Nanobody design against (S)-2-haloacid dehalogenase

Target, bacterial (S)-2-haloacid dehalogenase: MPQRVIVFDVNETLLDLGGLDQPFQEVFGDTQAKSQWFAQLLNLALTVTIVEDYRDFSALGRTALELVAARHGLRLAEGQIKRILEQMQHLSPHADARPSLERLQAAGFRLAALTNSIPVVAQAQLHNAGLAPFFEAILSVDETRRFKPAPEPYRMAAQRLQVNTSDLRMVAVHDWDVIGAMAAGCQGAFVARGGIAFNALAPQPDVFETTLEAIAETIVRVDG

Starting nanobody: QVQLQESGGGLVQAGGSLRLTCALSERISSTYGLGWFRQPPGKEREFVASLSWGLGFAHYTDSVKGRFTISRDNAENTLYLQMNSLKTEDTAVYYCAASEVWIVKGARLFDYWGQGTQVTVSS

All structures and binding effects described here are computed, not measured.

Round 1 makes V104I in CDR3, numbering each chain sequentially. Binder Val104 rests on target Phe135 and Ile138, and its backbone hydrogen-bonds to that of Glu136. Against the starting nanobody, predicted binding is better. Ile104 keeps these contacts and also reaches target Ala132, so its extra carbon probably fills the nonpolar patch more fully. Although binder Ser52 loses its hydrogen bond to target Gln123, this becomes the working design.

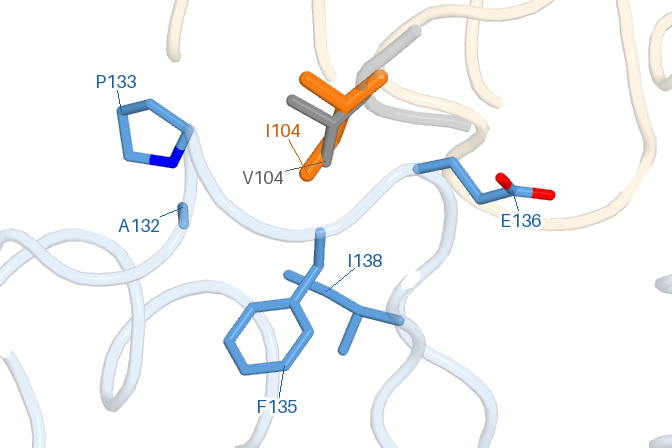
V104I, with the old side chain in gray, the new in orange, and target Ala132, Phe135, Glu136 and Ile138 in blue. In every panel, a dashed line is a polar contact in that particular model; some don't hold up in repeat predictions, and the text doesn't count them.

Round 2 tries T31L+S52D+W102A, one substitution in each CDR. Thr31 touches target Pro119, Ser52 grazes Gln123, and Trp102 lies against Gln123 and Ile138, pairing backbones with the latter. The substitutions make the nanobody bind far worse in the prediction. No reliable pose emerges. Losing the large aromatic ring is a plausible cause, but the effects cannot be separated.

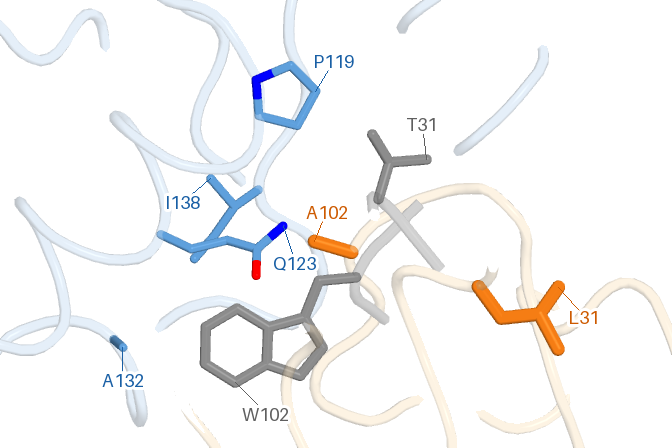
W102A and T31L with target Pro119, Gln123, Ala132 and Ile138.

Round 3 tests S52Y+F57G+I104L. In CDR2, Ser52 skims target Gln123 and Phe57 covers the helical residues Gln123, Ala124 and His127, while Ile104 occupies its nonpolar patch. As computed, the combination appears to compromise binding severely. The binder cannot be placed with confidence, so there are no contacts to show which substitution is responsible.

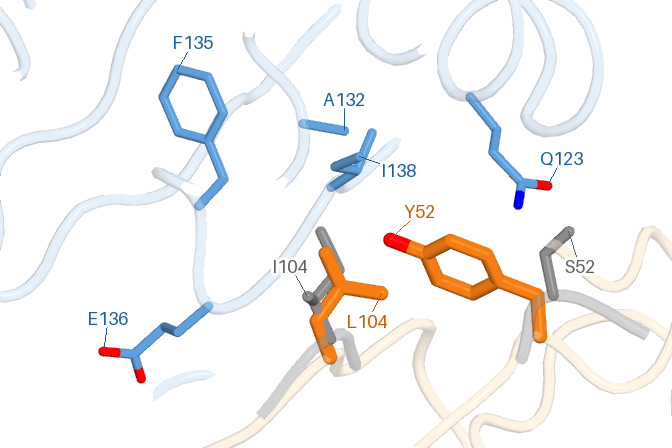
I104L and S52Y with target Gln123, Ala132, Phe135 and Ile138.

Round 4 makes I104R, replacing the side chain that meets target Ala132, Phe135 and Ile138. Carrying it, the nanobody is expected to be a weaker binder than the working design. Arg104 keeps the backbone bond to target Glu136 and hydrogen-bonds to the backbone of Pro133 and Phe135, but leaves the nonpolar patch. Binder Lys105 also loses its hold on target Pro133 and Glu136. The new polar contacts apparently do not repay these losses.

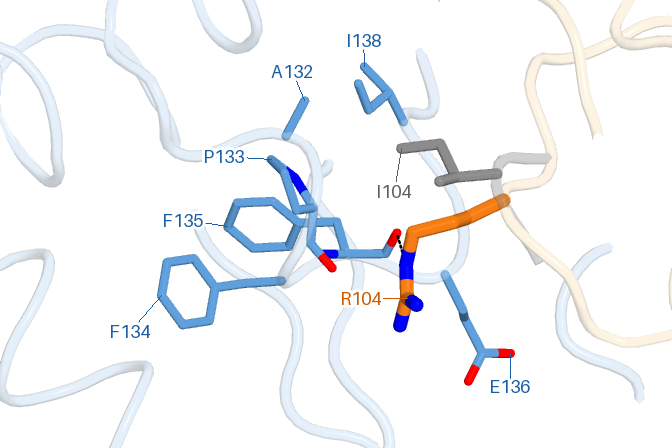
I104R beside target residues Ala132 through Glu136 and Ile138.

Round 5 tries L109A in CDR3, where Leu109 nestles against target Glu136, Leu161 and Gln162. Compared with the working design, modelled binding is judged far worse. Ala109 only brushes target Arg160, and binder Ile103 picks up contact with target Ala137. A methyl group seems too short to fill the space that leucine occupies.

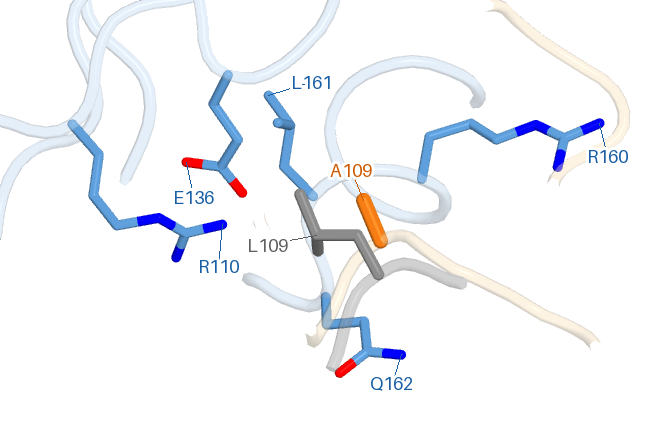
L109A with target Glu136, Arg160, Leu161 and Gln162.

Round 6 tests T31S+F57L. Binder Thr31 contacts target Pro119, and Phe57 spans target Gln123, Ala124 and His127. The pair is predicted to make the nanobody bind worse. Ser31 still meets Pro119, whereas Leu57 retains only His127. Reduced coverage of the helix is the likelier explanation, though this round does not isolate it.

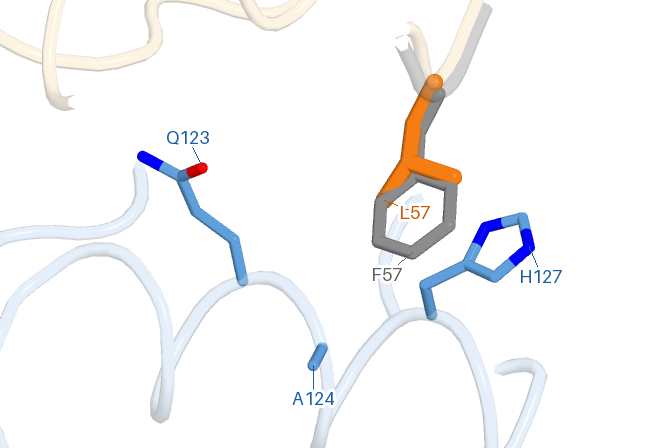
F57L against target Gln123, Ala124 and His127.

Round 7 makes W102N+L109V, both in CDR3. Trp102 leans on target Gln123 and Ile138, and Leu109 on Glu136, Leu161 and Gln162. In the calculation, the pair appears to weaken binding greatly. No dependable pose results. Both substitutions remove nonpolar bulk from the interface, and either or both could account for the loss.

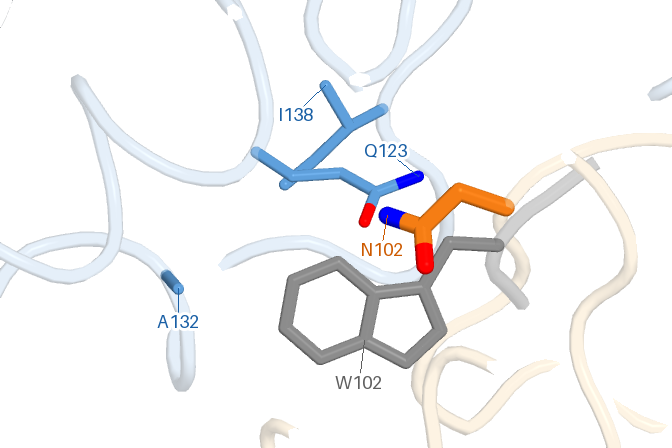
W102N with target Gln123, Ala132 and Ile138.

Round 8 tries I104G, removing the side chain that sits on target Ala132, Phe135 and Ile138. With glycine here, the nanobody is predicted to be a far weaker binder than the working design. Its placement is uncertain. Glycine offers no side-chain packing and may also loosen the stretch of backbone that pairs with target Glu136.

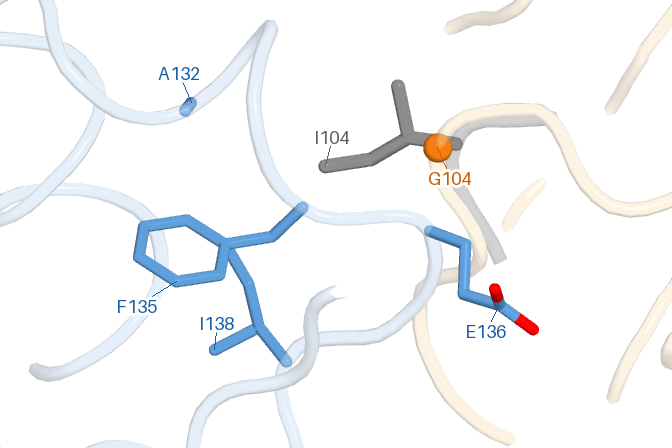
I104G with target Ala132, Phe135, Glu136 and Ile138.

Round 9 tests T31S+I103V. Thr31 rests on target Pro119, while Ile103 in CDR3 makes only glancing contact with target Glu136 and Ala137. Set against the working design, computed binding is better, and both substitutions are kept. Ser31 and Val103 touch what their predecessors did. Elsewhere, binder Ser52 regains its hydrogen bond to target Gln123, and Leu109 loses contact with target Gln162. These shifts do not clearly explain the gain.

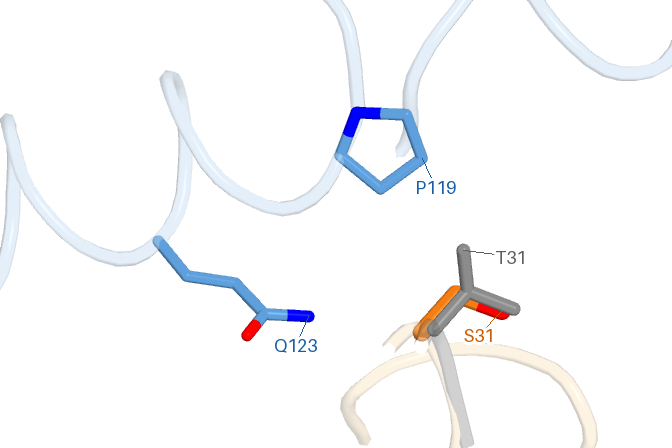
T31S near target Pro119 and Gln123.

Round 10 makes K105Y in CDR3. Lys105 hydrogen-bonds to the backbone of target Pro133 and lies along Glu136. The substitution leaves predicted binding about the same and is not kept. Tyr105 gives up the hydrogen bond and settles against target Phe135 and Glu136, which looks like an even exchange of polar contact for packing.

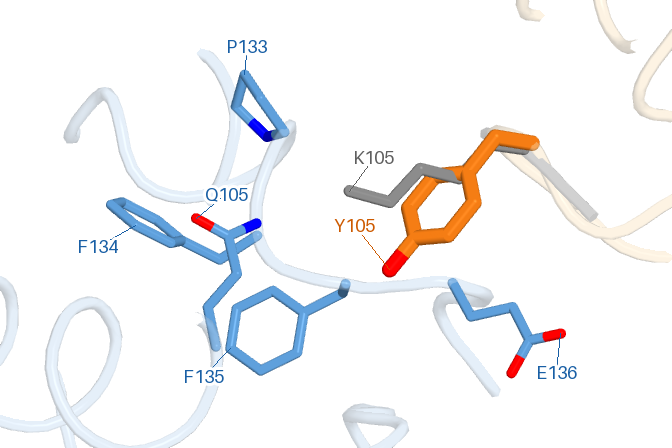
K105Y with target Pro133, Phe134, Phe135 and Glu136.

Round 11 applies L109A to the current working design, in which Leu109 contacts target Glu136 and Leu161. As modelled, it appears to compromise binding heavily. Ala109 scarcely reaches target Ala137 and Arg160, and binder Lys105 comes off target Glu136. The agreement with round 5 strengthens the inference that this position needs a substantial nonpolar side chain.

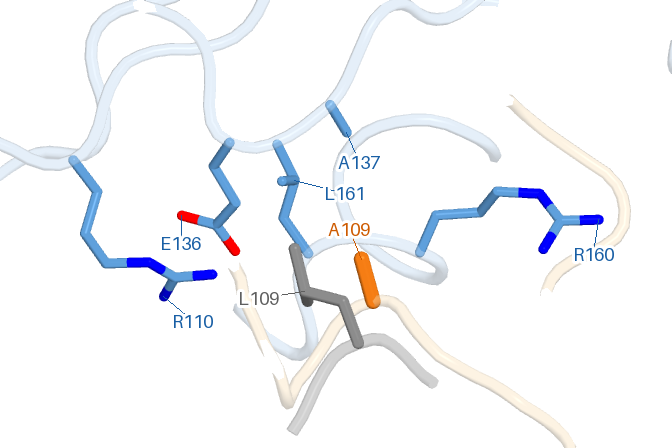
L109A with target Glu136, Ala137, Arg160 and Leu161.

Round 12 tries L55F+E100D. Leu55 in CDR2 touches target Val120, Gln123 and Ala124, and Glu100 in CDR3 forms a salt bridge with target Arg160. Carrying both substitutions, the nanobody is expected to bind more weakly than the working design. Phe55 and Asp100 preserve those contacts, although binder Ser52 loses its hydrogen bond to target Gln123. The bulkier ring or the shorter acid may fit less comfortably, but the contacts leave the cause open.

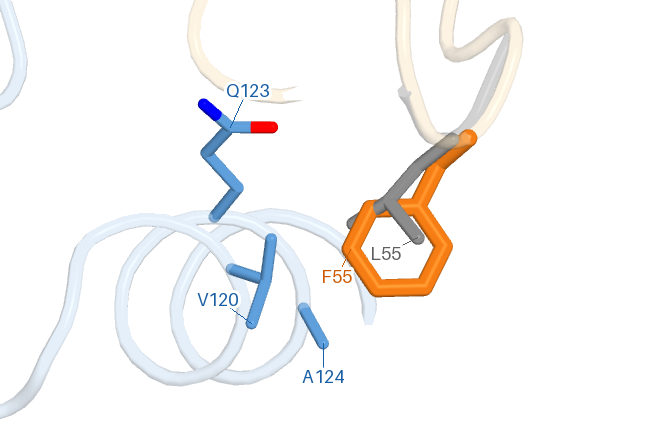
L55F against target Val120, Gln123 and Ala124.

Round 13 tests W102Y. Binder Trp102 currently contacts target Gln123, Ala132 and Ile138, with a backbone hydrogen bond to Ile138. Relative to the working design, predicted binding is judged better, and the substitution is carried forward. Tyr102 keeps the Gln123 and Ile138 interactions and trades Ala132 for packing and a hydrogen bond with target His127. Binder Lys105 gains a backbone bond to target Glu136, while Ser52 loses its bond to Gln123. Tyrosine probably suits the site because it remains aromatic while offering the histidine a hydroxyl.

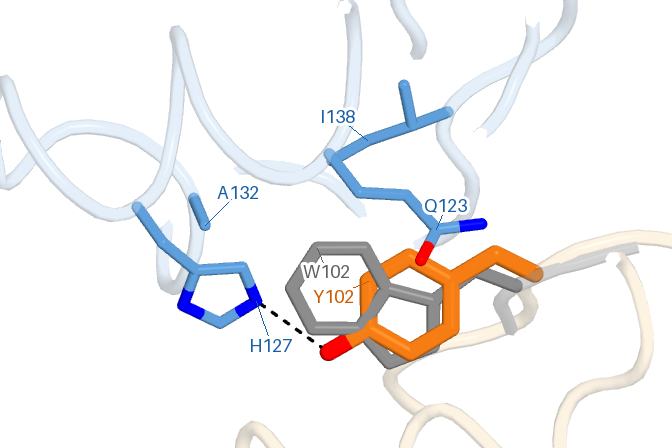
W102Y with target Gln123, His127, Ala132 and Ile138.

Round 14 makes F57Y, where binder Phe57 now lies on target Ala124 and His127. The prediction has the nanobody binding much as before, so the working design stands. Tyr57 keeps both contacts and adds target Gln123, while binder Leu55 loses target Ala124. The shared ring seems to do the work, with the hydroxyl merely tolerated.

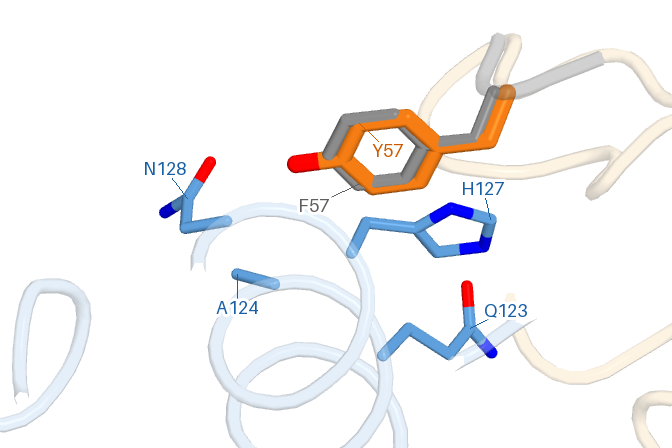
F57Y beside target Gln123, Ala124, His127 and Asn128.

Round 15 tries S31T, restoring the original CDR1 residue where Ser31 touches target Pro119. By computation it appears neutral, and it is not adopted. Thr31 makes the same contact, and binder Leu55 slips off target Ala124. The methyl group seems to matter little, which points to I103V for the gain in round 9 and F57L for the loss in round 6, although the backgrounds differ.

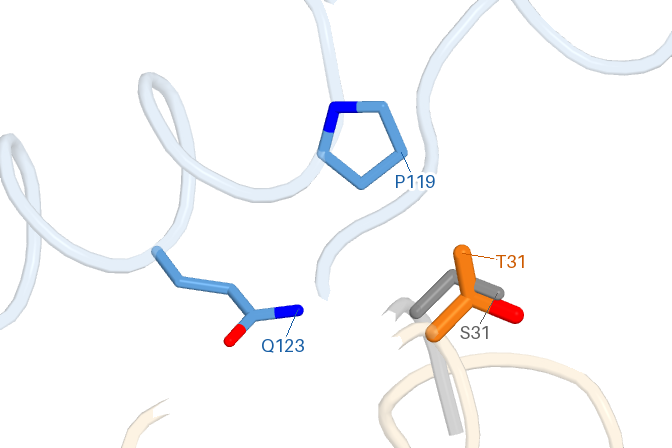
S31T near target Pro119 and Gln123.

Round 16 tests S31T+F57Y+H59V. Ser31 meets target Pro119, Phe57 meets Ala124 and His127, and His59 in CDR2 meets Pro133. With all three substitutions, the nanobody is predicted to be a stronger binder, and it becomes the working design. Each new residue keeps the same partners. Binder Leu55 shifts from target Ala124 to Gln123, Leu109 regains Gln162, and Lys105 loses its packing against Glu136. Since S31T and F57Y are each neutral alone, H59V is the likely contributor, perhaps in concert with them. A compact nonpolar valine may suit the proline ring better than histidine does.

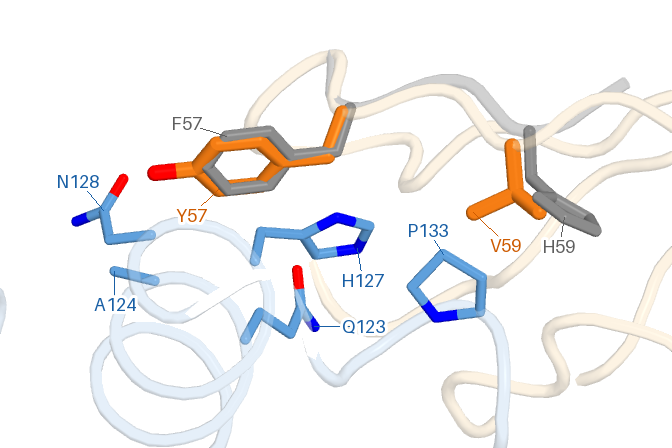
F57Y and H59V with target Ala124, His127 and Pro133.

Round 17 makes L55F+I104V+R108S. Leu55 touches target Val120 and Gln123, and Ile104 touches Ala132, Phe135 and Ile138. Arg108 in CDR3 sits near the like-charged target Arg110 and hydrogen-bonds through its backbone to Gln162. Against the working design, modelled binding is far worse. Phe55 loses Gln123, and Val104 loses Ala132 while leaning on target Glu136. Ser108 keeps the backbone bond without the charge repulsion. The salt bridge from binder Glu100 to target Arg160 also breaks, and binder Val101 leaves target Leu139. These losses probably add up, and any benefit from R108S is hidden among them.

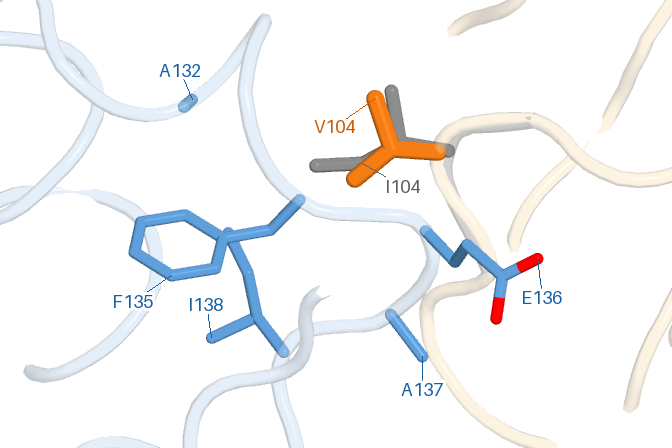
I104V with target Ala132, Phe135, Glu136 and Ile138.

The best design is the one from round 16, predicted to bind far better than the start, with a confidently modelled interface. It carries F57Y+H59V+W102Y+I103V+V104I, and position 31 is threonine again.

Final nanobody: QVQLQESGGGLVQAGGSLRLTCALSERISSTYGLGWFRQPPGKEREFVASLSWGLGYAVYTDSVKGRFTISRDNAENTLYLQMNSLKTEDTAVYYCAASEVYVIKGARLFDYWGQGTQVTVSS

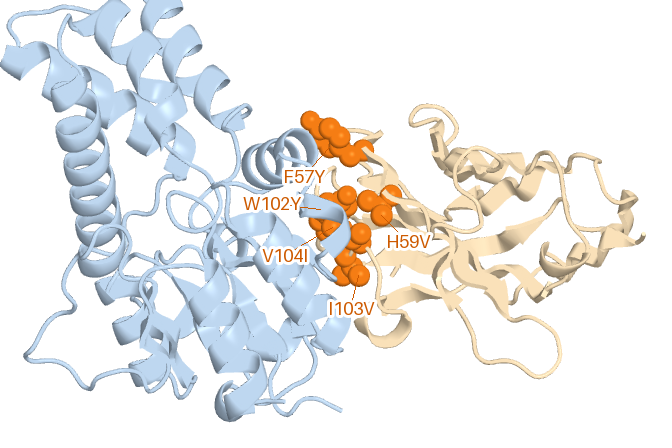
The final complex, with the target in pale blue, the binder in pale orange and the side chains that differ from the start as orange spheres.

The predictions favor a binder whose CDR3 pairs its backbone with target Glu136 and Ile138 and supports that pairing with well-fitted side chains. Binder position 102 does best with an aromatic ring, particularly a tyrosine that can hydrogen-bond to target His127. Position 104 prefers isoleucine for the nonpolar patch of target Ala132, Phe135 and Ile138, and position 109 needs the bulk of leucine beside target Leu161. Binder Glu100 supplies a salt bridge to target Arg160, though its contribution is never isolated, and valine seems preferable at 103.

In CDR2, the predictions favor leucine at 55 and either phenylalanine or tyrosine at 57 along the target helix from Val120 to His127, and probably valine at 59 against target Pro133. Binder position 31 accepts serine or threonine, and 105 accepts lysine or tyrosine. The clearest things to avoid are alanine at 109 and glycine or arginine at 104. Small residues at 102, loss of the ring at 57 and phenylalanine at 55 also accompany weaker predicted binding, but each is tested only alongside other substitutions.